# Shaping a nanobody interface against Bro5

The target is Bro5 from Ascovirus TnAV2a, possibly a single domain of it: MMTQSNPGVYVITNDLYEPLNVYKIGYTCSLNDRLAELIVASAFDFRPVFVVPTKKCRQLETILHSKYEEQRVRREFFTLNDDHFIALIKFCSDFVTNCIE

The starting binder is a 124-residue nanobody (VHH): QVQLVESGGGLVQTGDSLRLSCAASGRPIITLTAGWFRQAPGKERELVAAIQGIEGSTYYADFAKGRFTISRDNAKNMLYLRMSSLKPEDTAVYYCAAVRSAFLLTSESSYRYWGQGTQVTVSS

Predicted starting complex, target first:
């Protein structure tokens, strides 16, 4: 059976970064392929903590990077405390449900 | 860093009900996918039930469907397992487990935080 491509935004961490509240927020044209790549990553394997399937994945990622600019560590990595984590997930859920233009 | 402490185990008779509790500390349980595993003597640890972080969707192993209910109290940071119609086969050490995720996760290796377990013994 062929794996179907599904675009989306992903939020990932690893066992080193999670205690530091460090997460990467990225987008991909294929969530299945991206998640499979995380299994073969470095000495501290990244794992997904949240994904948002959406064809508007680039748009959503841009919004999230802007929204969390004050929490940016470097590049696509951000320090997200518990309140940020909850708000991120709720914002993404509302984005997909409401098809915010 | 999450700490998990189970309670509510004990000796009960076949057909009884029992509620297990798991107190979580360190992080809000709503940001965690959490579950109950059990290990009977000489057997591998197996998933009983899990509840997804944020959304709260649930999963039950086949042996638990219709008899066990997983739930949580986000305000008290508690996870629960209500077990009814207990059988001797349900005798095991029950473990609370969790991981920072919004996914419903059923594999033991996906869980990062574990309690020390509570013994449930069901006599005939």
């Amino acid at each position: 059976m062929m794996t179907q491509s599904n675009p989306g935004v992903y939020v990932i961490t690893n066992d080193l970064y999670e205690p530091l509240n460090v997460y990467k927020i990225g987008y991909t044209c294929s969530l299945n392929d991206r998640l499979a790549e995380l299994i073969v990553a470095s000495a501290f394997d990244f794992r997904p903590v949240f994904v948002v399937p959406t064809k508007k994945c680039r748009q959503l990622e841009t919004i999230l990077h802007s929204k969390y600019e004050e929490q940016r560590v470097r590049r696509e990595f951000f320090t997200l405390n518990d309140d940020h984590f909850i708000a991120l997930i709720k914002f993404c859920s509302d984005f997909v449900t409401n098809c915010i233009e | 860093q999450v700490q998990l402490v189970e309670s509510g185990g004990g000796l009960v008779q076949t057909g009884d009900s029992l509620r297990l509790s798991c107190a979580a500390s360190g992080r809000p349980i709503i940001t965690l996918t959490a579950g109950w595993f059990r290990q009977a003597p000489g057997k591998e640890r197996e998933l009983v039930a899990a509840i997804q972080g944020i959304e709260g969707s649930t999963y039950y192993a086949d042996f638990a469907k219709g008899r066990f209910t997983i739930s949580r109290d986000n305000a008290k940071n508690m996870l629960y397992l209500r077990m009814s119609s207990l059988k001797p086969e349900d005798t095991a050490v029950y473990y609370c487990a969790a991981v920072r995720s919004a996914f419903l996760l059923t594999s033991e290796s996906s869980y990062r935080y574990w309690g020390q377990g509570t013994q449930v013994t069901v006599s005939s």

The site on the target includes a helical stretch from Asp82 to Ser93, a strand from Arg47 to Val51, and nearby Asp15, Glu18, Asn21 and Tyr23. Residues are numbered sequentially along each chain, not by an antibody scheme. All structures and binding effects here are computed, not measured. Each variant is compared with its parent, the leading design at that point.

## Position 27 in CDR1

What does R27V do to the starting design?

Result: It is predicted to diminish binding sharply. The binder's Arg27 forms a salt bridge with target Glu18 and hydrogen bonds to the Glu18 backbone and to Asn21. Valine's side chain can make none of these, and the variant has no reliable placement on the target.

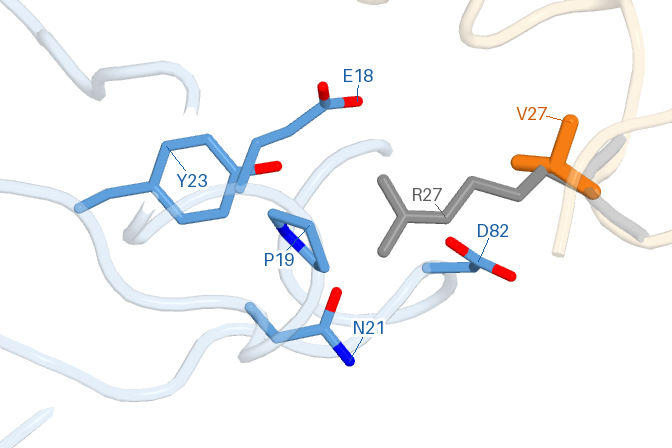
R27V laid onto the parent's pose near Glu18, Asn21 and Asp82, with the old side chain gray, the new one orange and target residues blue. Only one of the repeated predictions is pictured each time, with dashes for its possible hydrogen bonds; the discussion ignores those that don't recur across predictions.

How does the slightly larger R27I compare?

Result: This is a far poorer predicted binder than the parent, again with an uncertain pose. Isoleucine adds a carbon to valine but no charge or hydrogen-bond donor, so it probably suits the polar surroundings of target Glu18 no better.

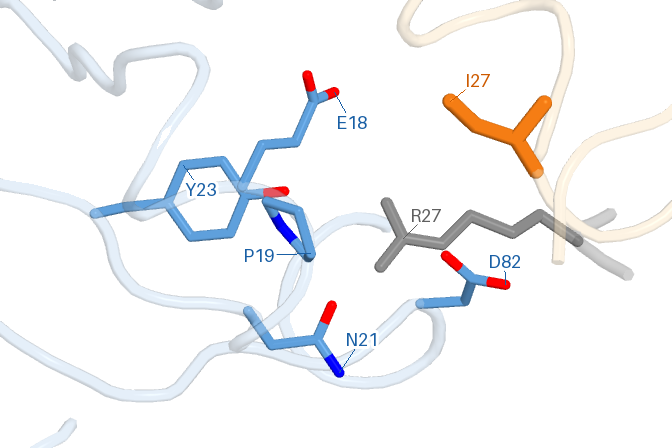
R27I with target Glu18, Asn21 and Asp82.

## CDR3 and neighbouring CDR1

What happens with V99E/A102V in CDR3?

Result: The pair is predicted to diminish binding greatly. In the parent, Val99 only grazes target Arg47, while Ala102 makes a backbone-to-backbone hydrogen bond with target Val49 and rests against Phe50 and Ile89. Glutamate might seem a natural partner for Arg47, but no dependable complex emerges, and neither mutation can be singled out.

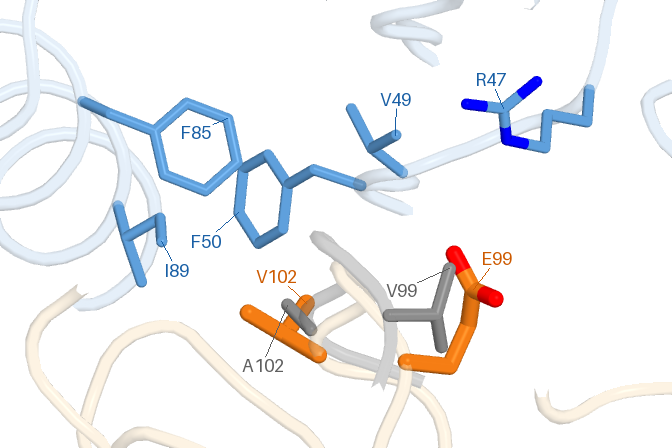
V99E/A102V with target Arg47, Val49, Phe50 and Ile89.

What about A102R alone?

Result: The variant is a much poorer predicted binder, and its position on the target is unresolved. A long, charged side chain plausibly fits badly where alanine's methyl meets the hydrophobic Phe50 and Ile89 of the target.

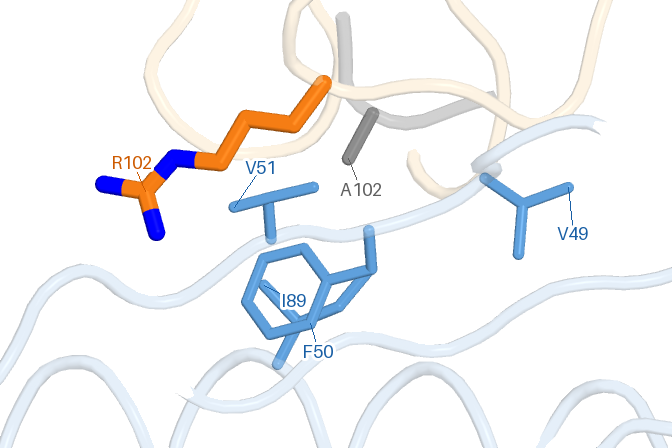
A102R with target Val49, Phe50 and Ile89.

How does T31Y/R100V, spanning CDR1 and CDR3, fare?

Result: It is predicted to diminish binding severely. The parent's Thr31 lies against target Phe85 and Ile86. Its Arg100 touches target Glu18 and Phe85, hydrogen bonds to Tyr23 and pairs with Asp82. Added bulk at 31 or lost polar bonds at 100 could each explain why no convincing pose remains.

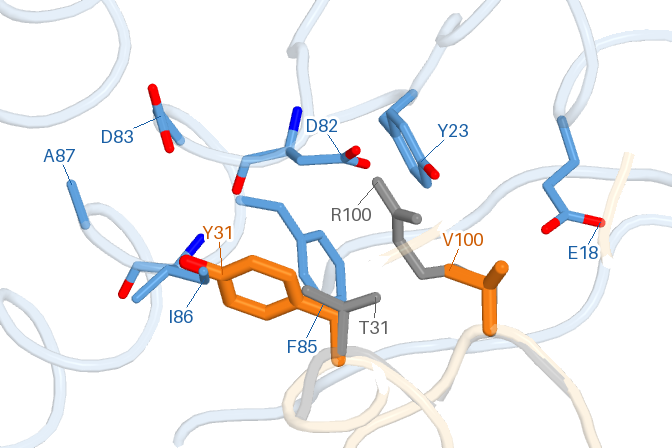
T31Y/R100V laid onto the parent's pose, with target Tyr23, Asp82, Phe85 and Ile86.

What does R27N bring to CDR1?

Result: It is a far poorer predicted binder, with no trustworthy pose. Asparagine can hydrogen bond, but it is short and neutral. Polarity alone seems insufficient to replace arginine's bonds to target Glu18 and Asn21.

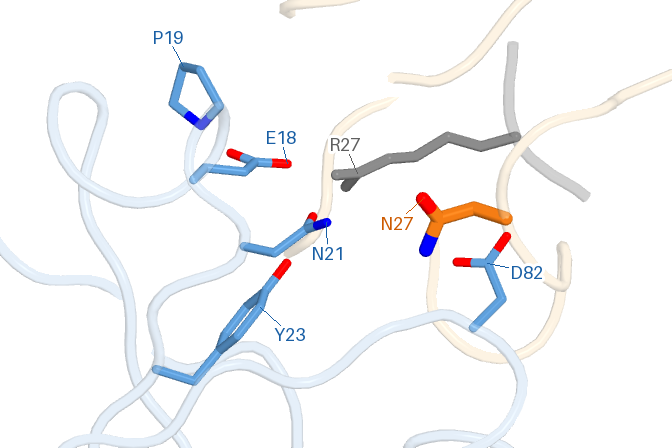
R27N with target Glu18, Asn21 and Tyr23.

What follows from R100I/R112A in CDR3?

Result: Together they are predicted to diminish binding steeply, and the model cannot settle on a complex. The parent's Arg112 forms a salt bridge with target Asp15, although it also lies against the like-charged Arg47. Alanine removes that possible repulsion, but the variant gives up both this bridge and Arg100's bridge to target Asp82. Their separate costs are unknown.

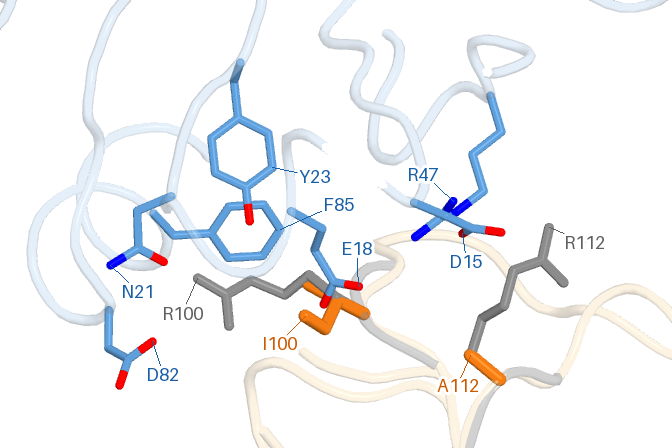
R100I/R112A laid onto the parent's pose, with target Asp15, Tyr23, Arg47 and Asp82.

How does R100F fare on its own?

Result: This is a much poorer predicted binder, and its placement is doubtful. A phenyl ring could in principle lie against target Phe85, but it cannot bond to Tyr23 or Asp82 as arginine does. The position appears to need more than bulk.

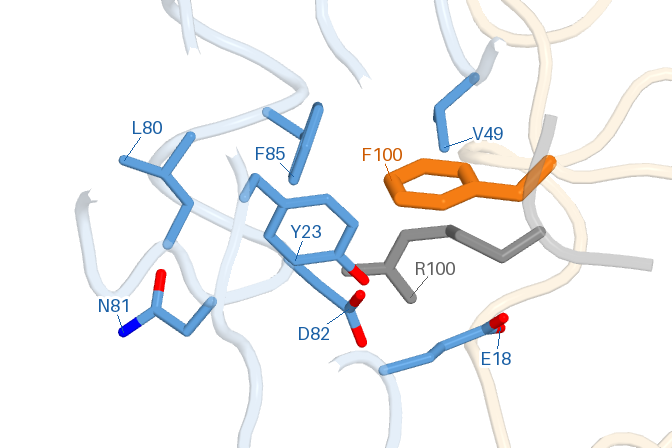
R100F with target Tyr23, Asp82 and Phe85.

## The loops facing the target helix

What do the similarly sized replacements T31V/V99T do?

Result: They are predicted to diminish binding heavily. Valine removes a hydroxyl beside target Phe85 and Ile86, and threonine adds one at a position that scarcely reaches target Arg47. No reliable pose is found, and the parent's contacts do not explain so large an effect.

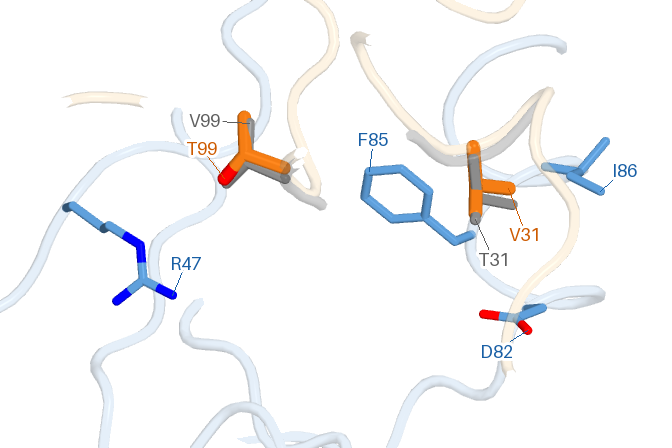
T31V/V99T with target Arg47, Phe85 and Ile86.

What is the effect of I54V in CDR2?

Result: It is predicted to boost binding. Ile54 lies against target Ile86 and Ile89, whereas Val54 meets Ile89 and Lys90. Elsewhere, binder Glu55 gains a hydrogen bond to target Ser93, and binder Arg27 adds a salt bridge to target Asp82. Trimming one carbon may let the loop sit more comfortably on the helix while keeping its hydrophobic contact. This variant becomes the parent.

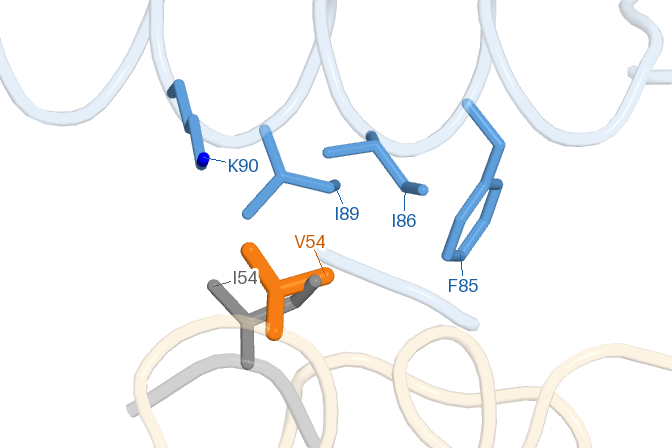
I54V with target Ile86, Ile89 and Lys90.

How does R100Y behave in this parent?

Result: It is a far poorer predicted binder and lacks a credible pose. Tyrosine offers a hydroxyl but cannot replace the salt bridge to target Asp82. Every replacement tried at 100 removes the positive charge, which suggests that the charge matters.

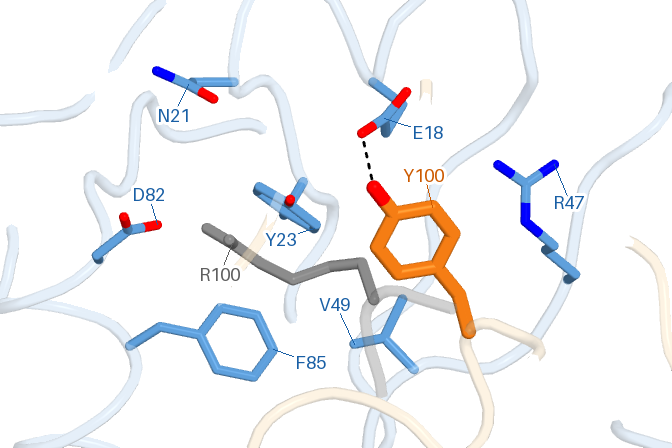
R100Y with target Glu18, Tyr23, Asp82 and Phe85.

And R27K, which exchanges one basic residue for another?

Result: It is predicted to diminish binding greatly. Lys27 keeps the salt bridge to target Asp82 but loses arginine's bonds to Glu18 and Asn21. Binder Gln1, Ile30 and Glu55 also lose their respective contacts with target Pro19, Ile86 and Ser93, and new ones from binder Pro28, Arg100 and Ala102 do not compensate. Arginine's broad guanidinium group probably serves several partners at once in a way that lysine's single amine cannot.

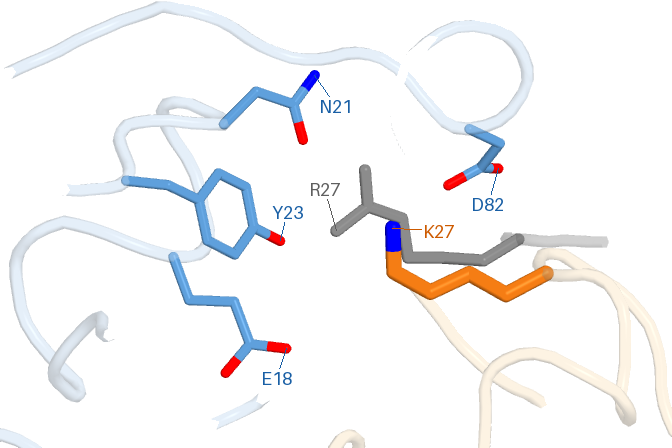
R27K with target Glu18, Asn21 and Asp82.

What does T31N do in CDR1?

Result: The variant is a much poorer predicted binder, with its docking left uncertain. Asparagine puts a more polar amide where threonine meets target Phe85 and Ile86. Since valine and tyrosine also fare badly, albeit in double mutants, threonine's particular mix of shape and polarity may matter.

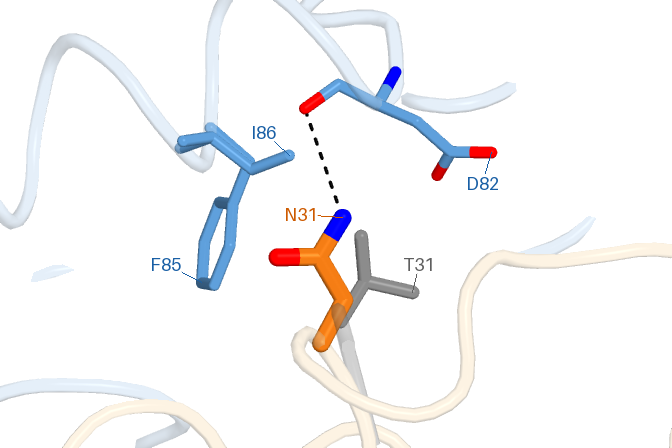
T31N with target Asp82, Phe85 and Ile86.

## CDR1 and the strand-facing part of CDR3

How does R27Q compare with the parent?

Result: It is predicted to diminish binding sharply, and no dependable pose is obtained. Glutamine reaches farther than asparagine but cannot form salt bridges with target Glu18 or Asp82. Taken with lysine, this suggests that position 27 needs both arginine's charge and its hydrogen-bonding geometry.

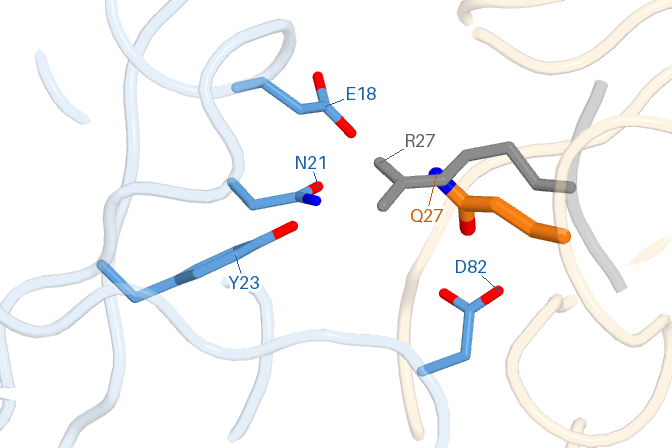
R27Q with target Glu18, Asn21 and Asp82.

What happens with P28K/A102G?

Result: This is a better predicted binder. Pro28 simply rests against target Asp82. Lys28 keeps that contact, adds a backbone hydrogen bond to Asp82 and forms a salt bridge with Asp83, chemistry that suits this acidic end of the helix. Gly102 gives up alanine's contacts with target Phe50 and Ile89 but retains the backbone bond to Val49.

Binder Thr31 and Tyr113 gain close contact with target Asp82 and Glu18 respectively, while binder Arg27 loses its bridge to Asp82. Neither mutation is tested alone, so the gain belongs to the pair. Both carry forward with I54V as the parent.

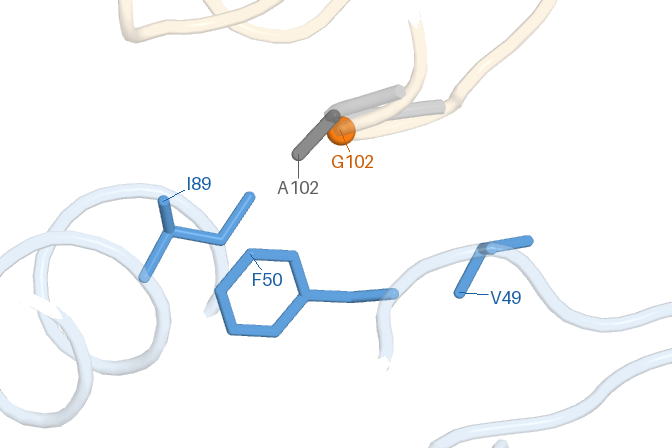
The A102G mutation with target Val49, Phe50 and Ile89.

What does the larger ring of F103W do in CDR3?

Result: It is predicted to diminish binding by a wide margin. Phe103 lies along target Pro48, Val49, Phe50 and Val51, and tryptophan keeps all but Val49. Binder Val54 gains contact with target Ile86, but binder Arg100 loses its hydrogen bond to target Tyr23, and Arg112 and Tyr113 fit less closely against target Asp15 and Glu18. The bigger ring may displace the rest of CDR3.

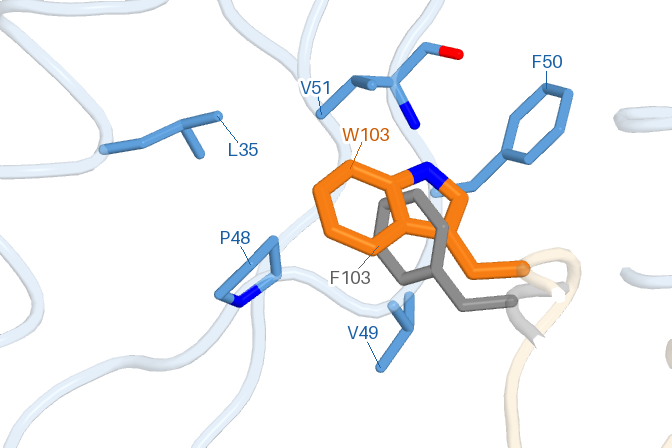
F103W with target Pro48, Val49, Phe50 and Val51.

How does S101R/G102N fare?

Result: It is a far poorer predicted binder. Ser101 only brushes target Val49 and Phe85, whereas Arg101 lies against Val49 and hydrogen bonds to the Pro48 backbone. Asn102 keeps the backbone bond to target Val49 and reaches Phe50 and Ile89. However, binder Val54 and Arg100 both lose contact with target Phe85, and binder Arg27 trades its salt bridge with target Glu18 for one with Asp82. The local gains may come at the expense of the wider fit, though neither mutation is isolated.

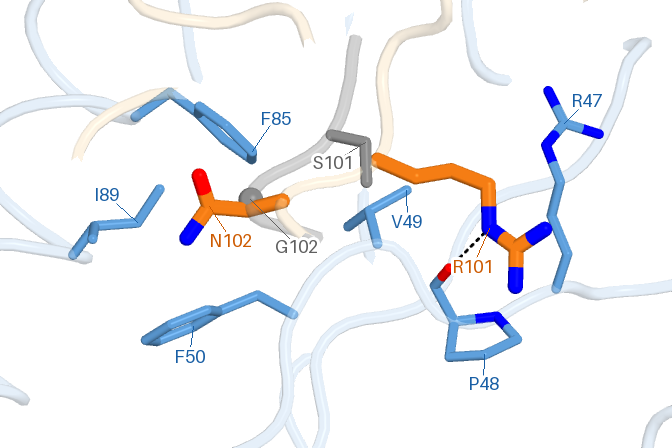
S101R/G102N with target Pro48, Val49, Phe50 and Phe85.

What about G102Y by itself?

Result: It is predicted to diminish binding, though less drastically. Tyr102 preserves the backbone bond to target Val49 and adds contact with Phe50 and Ile89, while binder Val54 loses touch with target Phe85. A large ring can evidently be accommodated in the model, but filling this space may disturb the fit of CDR2. The parent stays.

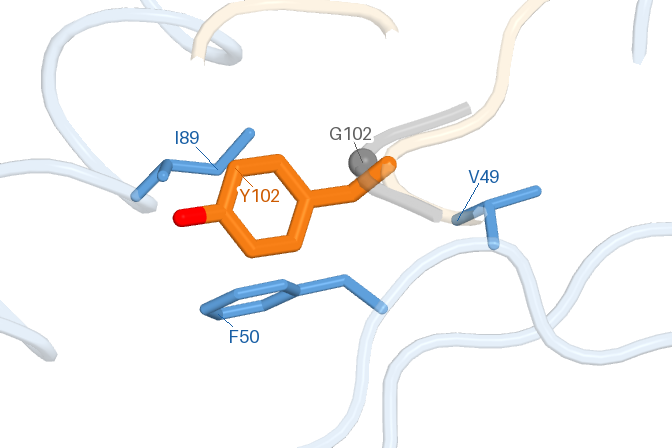
G102Y with target Val49, Phe50 and Ile89.

## The whole interface

The best design carries P28K/I54V/A102G. It is a far better predicted binder than the start, and its interface is modelled with confidence.

Its sequence is: QVQLVESGGGLVQTGDSLRLSCAASGRKIITLTAGWFRQAPGKERELVAAIQGVEGSTYYADFAKGRFTISRDNAKNMLYLRMSSLKPEDTAVYYCAAVRSGFLLTSESSYRYWGQGTQVTVSS

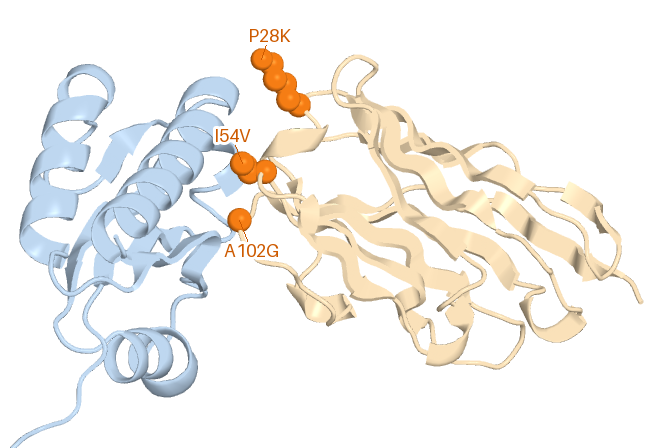
The final complex, with the target pale blue, the binder pale orange and side chains that differ from the start as orange spheres.

Against the target's acidic residues, the predictions favor well-placed positive side chains. Binder position 27 wants arginine for Glu18 and Asn21, and position 100 wants arginine for Tyr23 and Asp82. Lys28 and Arg112 pair with target Asp83 and Asp15, although neither is tested in isolation, and binder Tyr113 hydrogen bonds to target Glu18.

Along the target helix, they favor compact side chains: Thr31 against Phe85 and Ile86, and Val54 against Phe85, Ile89 and Lys90, with binder Glu55 reaching target Ser93. Along the target strand, they favor phenylalanine at 103 and a small residue at 102, whose backbone bonds to Val49.

The changes to avoid, by these predictions, are replacing Arg27 even with lysine, putting uncharged residues at 100, asparagine at 31, arginine or tyrosine at 102, and tryptophan at 103. Extra contacts at one position are not favored when they cost the neighbouring loops their fit.